# Nanobody design review: Pseudobdellovibrionaceae thioredoxin

The target was thioredoxin from Pseudobdellovibrionaceae.

Target sequence: MEILTIETFKEKVFDFTEHKEWVFKGQKPAIIDFYADWCGPCHQLNPILQDTEEIFKDRVNFYKVNTEESPELSALFEVQSIPALLFIPLGEEPAMSAGVIPRDKLEQAIKEIFKLI

Starting nanobody, numbered sequentially along the chain: QVKLEESGGGLVQAGGSLRLSCAASERLNVFYTWAWFRQAPGAEREFVAVIGGLLGGTYYADSVKGRFTISRDNAKVTVYLQMNNLKREDTAVYFCAVRRGIRVRTDESEYQYWGQGTQVTVSS

A model of the two together, with the target as the first chain:
Amino acid sequence: MEILTIETFKEKVFDFTEHKEWVFKGQKPAIIDFYADWCGPCHQLNPILQDTEEIFKDRVNFYKVNTEESPELSALFEVQSIPALLFIPLGEEPAMSAGVIPRDKLEQAIKEIFKLI
Amino acid sequence: QVKLEESGGGLVQAGGSLRLSCAASERLNVFYTWAWFRQAPGAEREFVAVIGGLLGGTYYADSVKGRFTISRDNAKVTVYLQMNNLKREDTAVYFCAVRRGIRVRTDESEYQYWGQGTQVTVSS
């Protein structure tokens, strides 16, 4: 699961220096996990994300953002607590989910938000 | 559960100015978009202005460009519509609306939360 920097976020997700409106650069729906190394609940979420990635990796890109290394990205989305998941569909609105989410709820959310079978 | 309350409407002479306010019952983060719509007597409700949640991008109906300015306070509980150089055609009930979503939208069907409206009357 790729950890985004400011530079790779701008390249793969959204270049907030070129645009003042949301313009998603990706070709597939994406999920971004906002985390920190000190965050116990983030470590609980990580195996759930890894299992889910194995199911959806051909249809969904999975990314992480370290909130301590890239605080500008946390500020952009007003991430107030971690873990937080940003769901980025194609052609529709991104959505944010906070806290640890069970695997079955995460799979359901991916299917519903990204309109997948 | 978001409740919206408009204020600042009234009677004004053509060429004058008004500032409308819309207060939300709670702070709305960047995943909400705010808009103003208006409805003249006997007409369909129409889009006026929108301010996006992320980075605050704005968009205006052609009929109000250059005369109206939408803005949002830093606390993200109030949105404003500054209306300058008012015309008789601007007479309407003005509605504040909020959409769950980051992108600007001009179709009223995209908006989930609505205020009760405030009357603006522009006289000759």

All structures and all effects on binding described here were computed, not measured.

## The CDR2 and CDR3 loops

The first round tried Leu55Phe in the binder's CDR2. The starting design could not be placed reliably on the target, so the leucine's partners were unknown. The variant was predicted to bind less strongly than the start, which remained the working design. Its placement was also uncertain, leaving the loss unexplained.

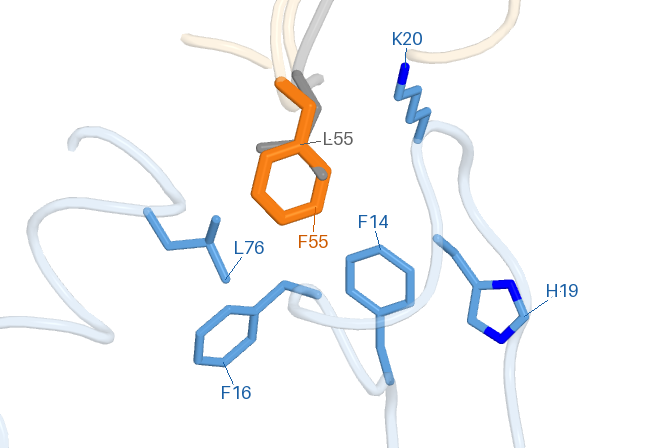
Leu55Phe with target Phe14, Phe16, Lys20 and Leu76; close-ups show the old side chain in gray, the new one in orange and target residues in blue. Here and below, any dashes link polar atoms that lie close in one sampled model; the discussion ignores those that don't recur across predictions.

Round two paired edits in CDR2 and CDR3, Gly52Ala/Ile102Met, at positions with no assignable contacts. Predicted binding was enhanced, and both edits were carried forward. A credible complex emerged, with Ala52 against target Glu21. Met102 lay against target Trp22, Phe77 and Pro94, and its backbone hydrogen-bonded to target Glu93. Flexible methionine may have suited that nonpolar patch, but neither edit could be credited alone.

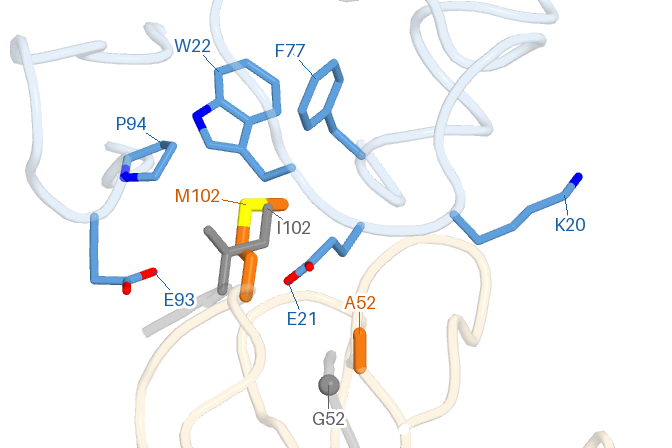
Gly52Ala/Ile102Met with target Glu21, Trp22, Phe77, Glu93 and Pro94.

Round three altered the binder by Met102Tyr, replacing the methionine beside target Trp22, Phe77 and Pro94. Its modelled grip was greatly loosened, and methionine stayed. The binder no longer had a dependable placement, perhaps because the patch could not accommodate a large, rigid ring.

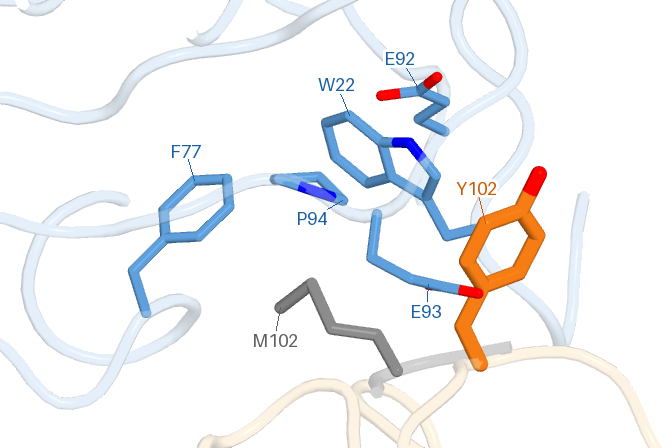
Met102Tyr with target Trp22, Phe77, Glu93 and Pro94.

In round four, Gly101Val added a branched side chain where CDR3 had only grazed target Glu93. The predicted outcome, compared with the working design, was a large loss, and the edit was dropped. No reliable complex remained. The loop may have needed glycine's small size or backbone freedom.

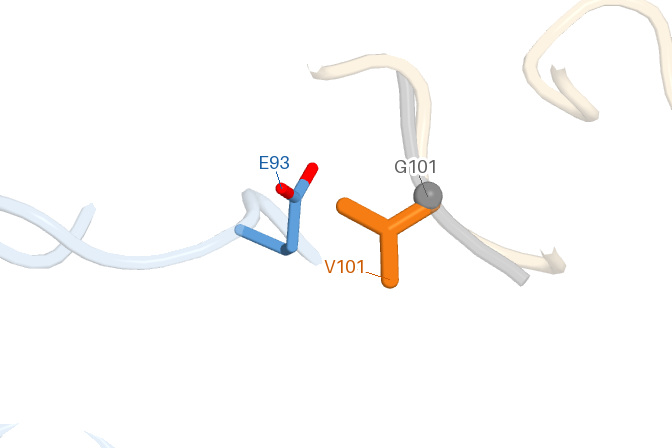
Gly101Val laid onto the earlier design's pose, with target Glu93.

Round five tried Leu55Trp, at a leucine now seen to rest on target Phe14, Phe16, Lys20 and Leu76. Relative to the working design, the computed interaction became far weaker, so leucine stayed. The variant could not be positioned with confidence. Tryptophan was probably too bulky, a reading consistent with the earlier phenylalanine result.

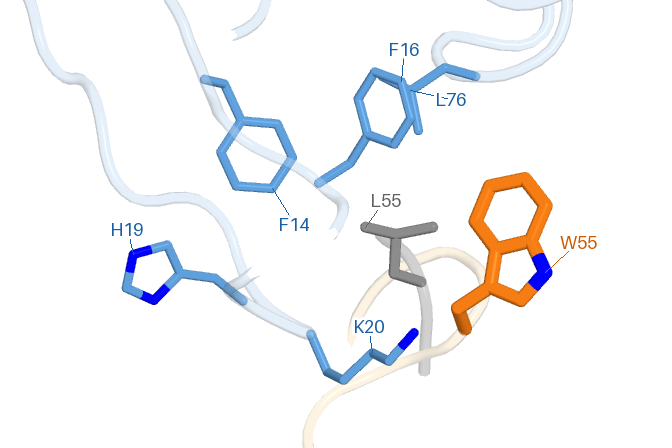
Leu55Trp laid onto the earlier design's pose, with target Phe14, Phe16, Lys20 and Leu76.

Round six assessed Gly57Trp, at a CDR2 glycine that shared a backbone-to-backbone hydrogen bond with target Lys20. The computed verdict was neutral, and the edit was not kept. Tryptophan leaned on target Lys20 in place of that bond, while binder Leu55 lost its contact with the same lysine. These changes may have cancelled out.

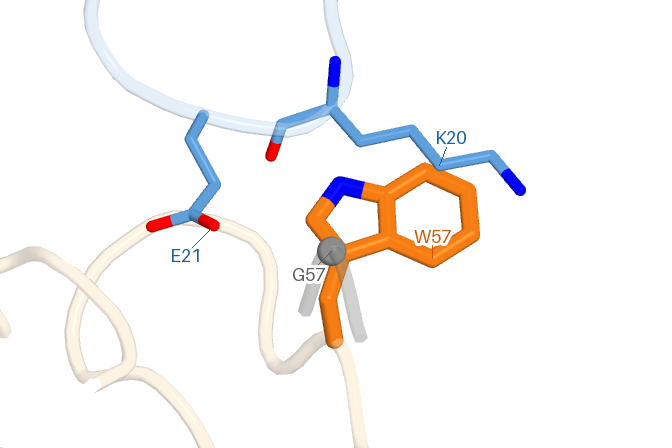
Gly57Trp with target Lys20 and Glu21.

Round seven combined Leu54Glu/Gly101Pro. The CDR2 leucine had nestled against target Phe14, Trp22 and Leu76, and the glycine had skimmed target Glu93. The variant was predicted to bind far less strongly than the working design and was set aside. It had no trustworthy placement. A charge on a hydrophobic surface, a stiffened CDR3, or both could have been responsible.

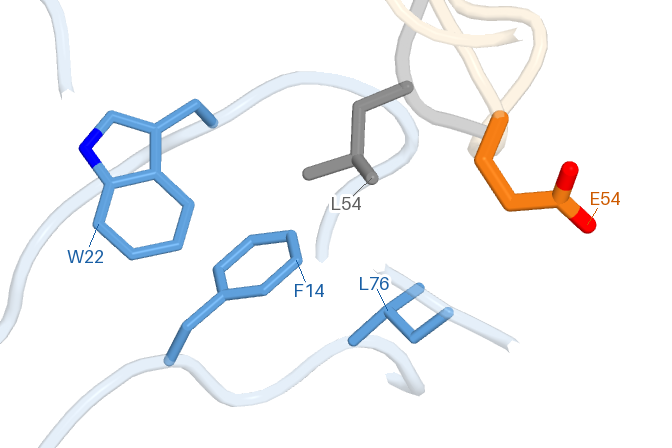
Leu54Glu laid onto the earlier design's pose, with target Phe14, Trp22 and Leu76.

Round eight made Met102Ile/Arg103Leu in CDR3. Met102 had covered target Trp22, Phe77 and Pro94. Arg103 had lain against target Trp22 and Glu93, forming a salt bridge to the latter and a hydrogen bond to the backbone of target Gly91. Predicted binding was diminished, and neither edit was kept. Ile102 no longer reached target Phe77. Leu103 touched target Trp22, Glu92 and Glu93 and made a backbone hydrogen bond to Glu93, but arginine's polar links were gone, as was the backbone bond from binder Val104 to target Glu21. Any of these losses might have mattered.

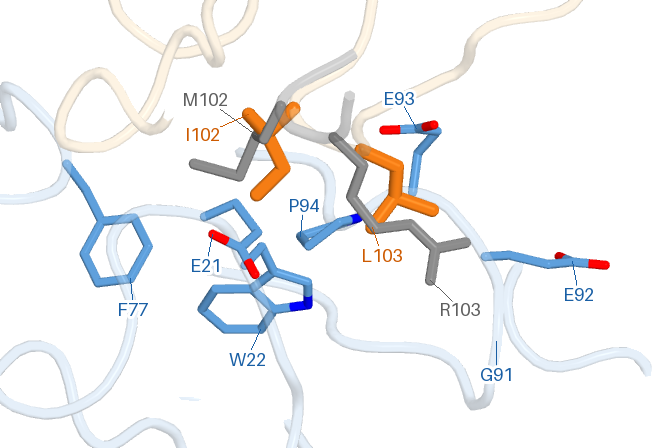
Met102Ile/Arg103Leu with target Trp22, Phe77, Gly91, Glu93 and Pro94.

Round nine changed the binder by Leu54Lys alone, at the leucine facing target Phe14, Trp22 and Leu76. Its predicted hold loosened sharply, and leucine was retained. The complex became too uncertain to interpret, but a charged amine was probably a poor match for those nonpolar neighbours.

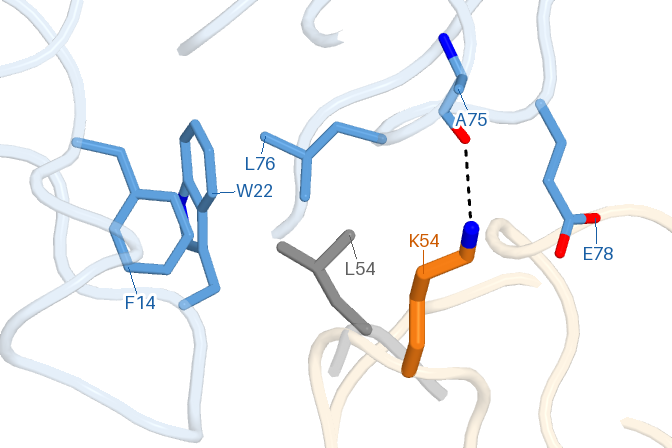
Leu54Lys with target Phe14, Trp22 and Leu76.

## Around target Glu78, Glu21 and Lys20

Round ten moved to CDR1 with Asn29Ser, where asparagine had made only glancing contact with target Glu78. Against the working design, the predicted outcome was a wash, and asparagine stayed. Serine brushed the same glutamate, suggesting that either small polar residue contributed little directly.

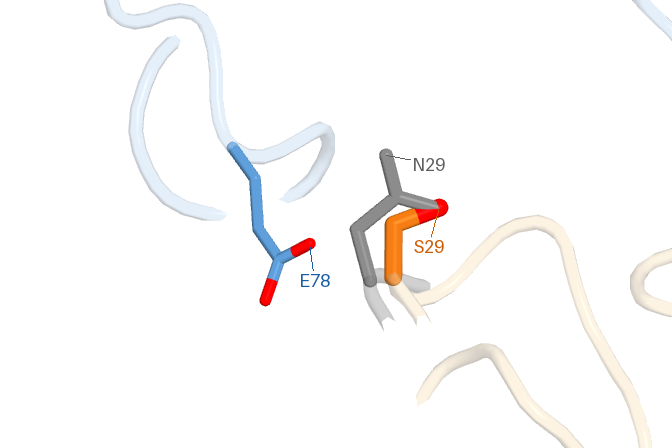
Asn29Ser with target Glu78.

Round eleven tried Val104Ser in CDR3. Valine had rested against target Glu21 and hydrogen-bonded to it through the backbone. The edit made the modelled interaction far stronger and entered the working design. Serine kept the backbone bond and added a side-chain hydrogen bond to that glutamate. In the binder's CDR2, Tyr59 gained a hydrogen bond to target Glu21 and contact with target Lys20, while Thr58 gained a backbone bond to that lysine. A hydroxyl likely suited the carboxylate better than valine's methyl groups and helped the neighbouring loop settle.

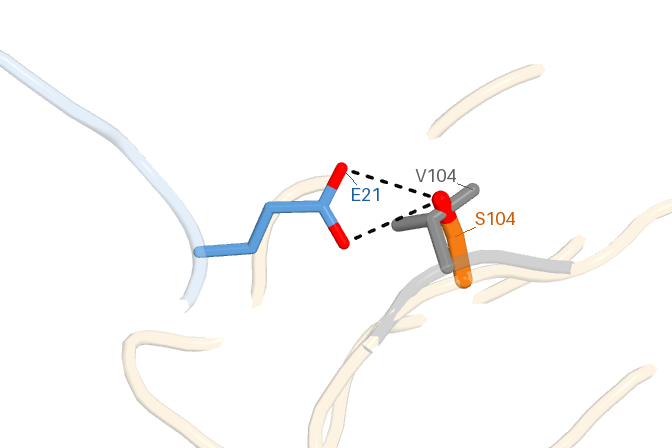
Val104Ser with target Glu21.

Round twelve assessed Leu55Gly, removing the side chain that met target Phe14, Phe16, Lys20 and Leu76. The verdict was a large predicted loss, and the edit was discarded. Glycine retained only a faint contact with target Lys20, and binder Thr58 and Tyr59 lost their links to that residue. Leucine's hydrophobic bulk appeared to help anchor CDR2.

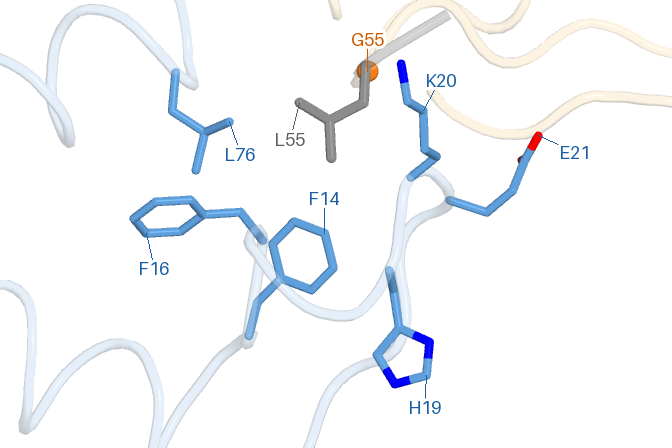
Leu55Gly with target Phe14, Phe16, Lys20 and Leu76.

Round thirteen tried Gly57Ala, at the glycine bonded to the backbone of target Lys20. The variant was expected to bind more strongly than the working design, and replaced it. Alanine sat against target Lys20 and Glu21 without the backbone bond. Binder Leu55 lost contact with target Phe16, and binder Thr58 and Tyr59 let go of target Lys20. A methyl group may have fitted more neatly than tryptophan had in the earlier design, but these mixed changes did not clearly explain the gain.

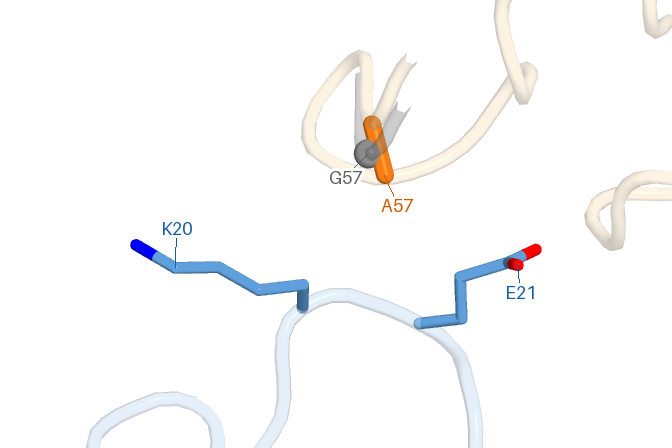
Gly57Ala with target Lys20 and Glu21.

Round fourteen introduced Asn29Tyr, at the asparagine that just reached target Glu78. Computed binding was greatly diminished, and the edit was rejected. No convincing placement survived. Since serine had been tolerated, the large ring may have crowded the interface or reshaped CDR1.

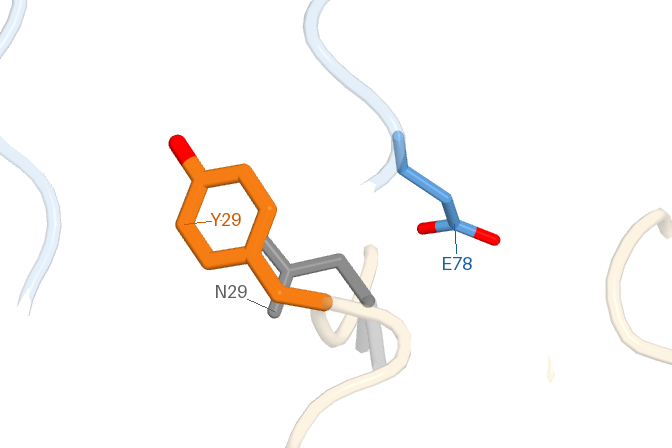
Asn29Tyr with target Glu78.

Round fifteen altered CDR1 by Arg27Lys, where arginine had formed a salt bridge with target Glu78. The binder's modelled grip stayed about as it was, and arginine remained. Lysine only skirted target Glu78 and Gln80, so the bridge had probably been worth little, as is common for ion pairs exposed to water.

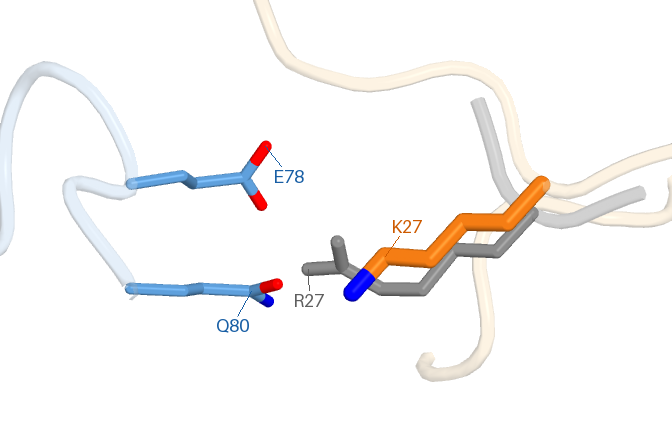
Arg27Lys with target Glu78 and Gln80.

## Around target Trp22 and Glu93

Round sixteen tried Met102Val. By then methionine touched target Trp22 and Pro94 and kept its backbone bond to target Glu93. Compared with the working design, the predicted result was about even, so methionine stayed. Valine preserved those contacts and also pressed against Glu93. Binder Phe31 gained contact with target Ala95, and binder Arg103 a backbone bond to target Glu93. The site seemed able to accept a smaller aliphatic residue.

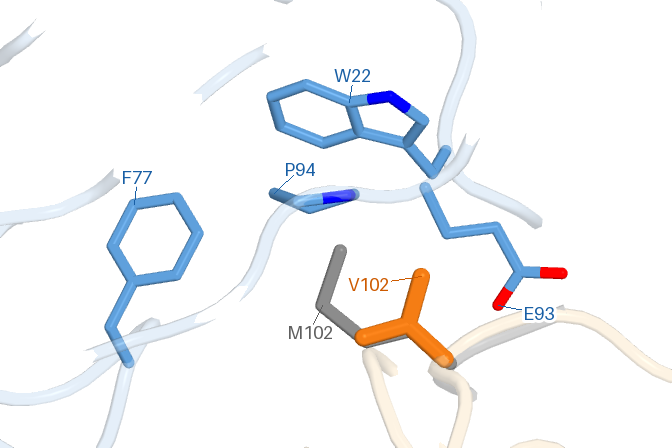
Met102Val with target Trp22, Phe77, Glu93 and Pro94.

Round seventeen placed Gly101Arg at the glycine lightly touching target Glu93. It made the predicted interaction far weaker, and glycine was kept. Despite the nearby opposite charge, the variant had no reliable placement. Together with the valine result, this pointed to a constraint on space or backbone shape.

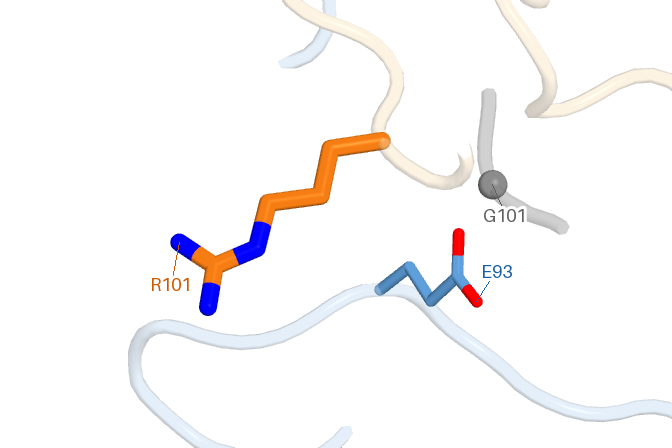
Gly101Arg with target Glu93.

Round eighteen assessed Arg27Tyr/Leu54Ile/Arg103Asn, an edit in each CDR. Arg27 had held its salt bridge to target Glu78, Leu54 had met target Phe14, Trp22 and Leu76, and Arg103 had rested on target Trp22 and Glu93. The computed verdict was a gain, and all three edits were adopted.

Tyr27 lay along target Glu78 and hydrogen-bonded to it. Ile54 kept target Trp22 and Leu76 while trading Phe14 for Glu21 and Phe77. Asn103 touched target Glu21 and Trp22 and hydrogen-bonded to the tryptophan's backbone. Binder Leu55 regained target Phe16, and the binder's framework Lys76 lost its packing against target Glu78. The new hydrogen bonds or the shifted hydrophobic fit might have helped, but no edit was isolated.

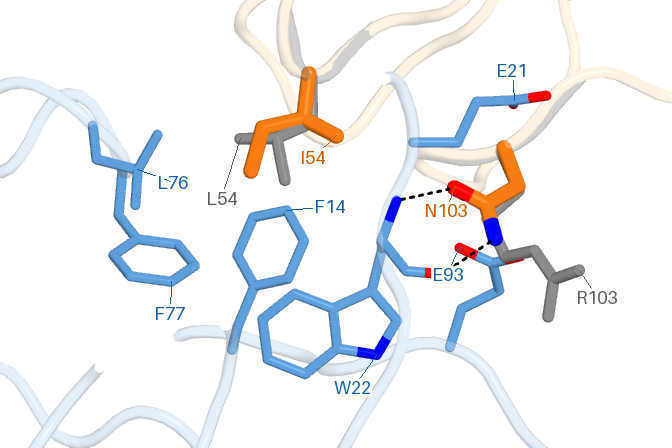
Leu54Ile/Arg103Asn with target Phe14, Glu21, Trp22, Leu76, Phe77 and Glu93.

## The whole interface

The best design carried Arg27Tyr/Gly52Ala/Leu54Ile/Gly57Ala/Ile102Met/Arg103Asn/Val104Ser. It was predicted to bind far better than the start, with a confidently modelled interface.

Final sequence: QVKLEESGGGLVQAGGSLRLSCAASEYLNVFYTWAWFRQAPGAEREFVAVIAGILGATYYADSVKGRFTISRDNAKVTVYLQMNNLKREDTAVYFCAVRRGMNSRTDESEYQYWGQGTQVTVSS

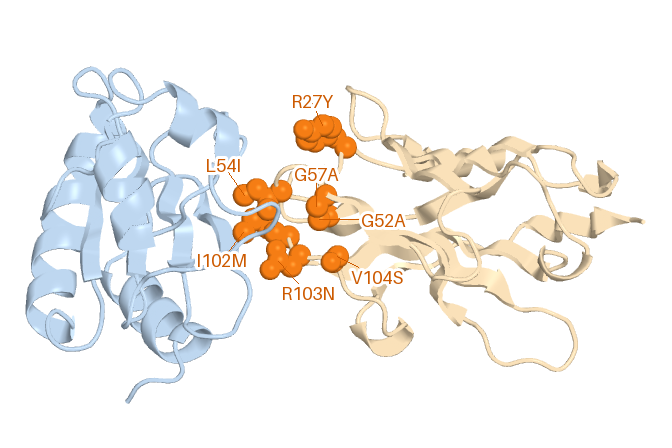
The whole final complex, with the target in pale blue, the binder in pale orange and side chains that differ from the start as orange spheres.

The predictions favored medium-sized aliphatic side chains against the target's hydrophobic surface of Phe14, Phe16, Trp22, Leu76, Phe77 and Pro94. On the binder, that meant isoleucine or leucine at 54, leucine at 55, and methionine or valine at 102. Binder Val30 and Phe31, never edited, also covered target Phe77, with Phe31 extending to target Leu86, Pro94 and Met96.

Around target Lys20 and Glu21, the predictions favored small side chains and hydrogen-bond donors. Binder Ser104 gave the clearest single gain, and Ala57 also helped on its own. Binder Tyr59 hydrogen-bonded to target Glu21, while binder Ala52 and Asn103 were supported only in combinations. Target Glu78 was met by binder Tyr27 and a salt bridge from Lys76, and target Glu93 by salt bridges from binder Arg99 and Arg105, although the value of those bridges was untested.

On the binder, the predictions favored keeping glycine at 101 and a small residue at 29. They argued against charge at 54, aromatic rings or glycine at 55, and tyrosine at 29 or 102.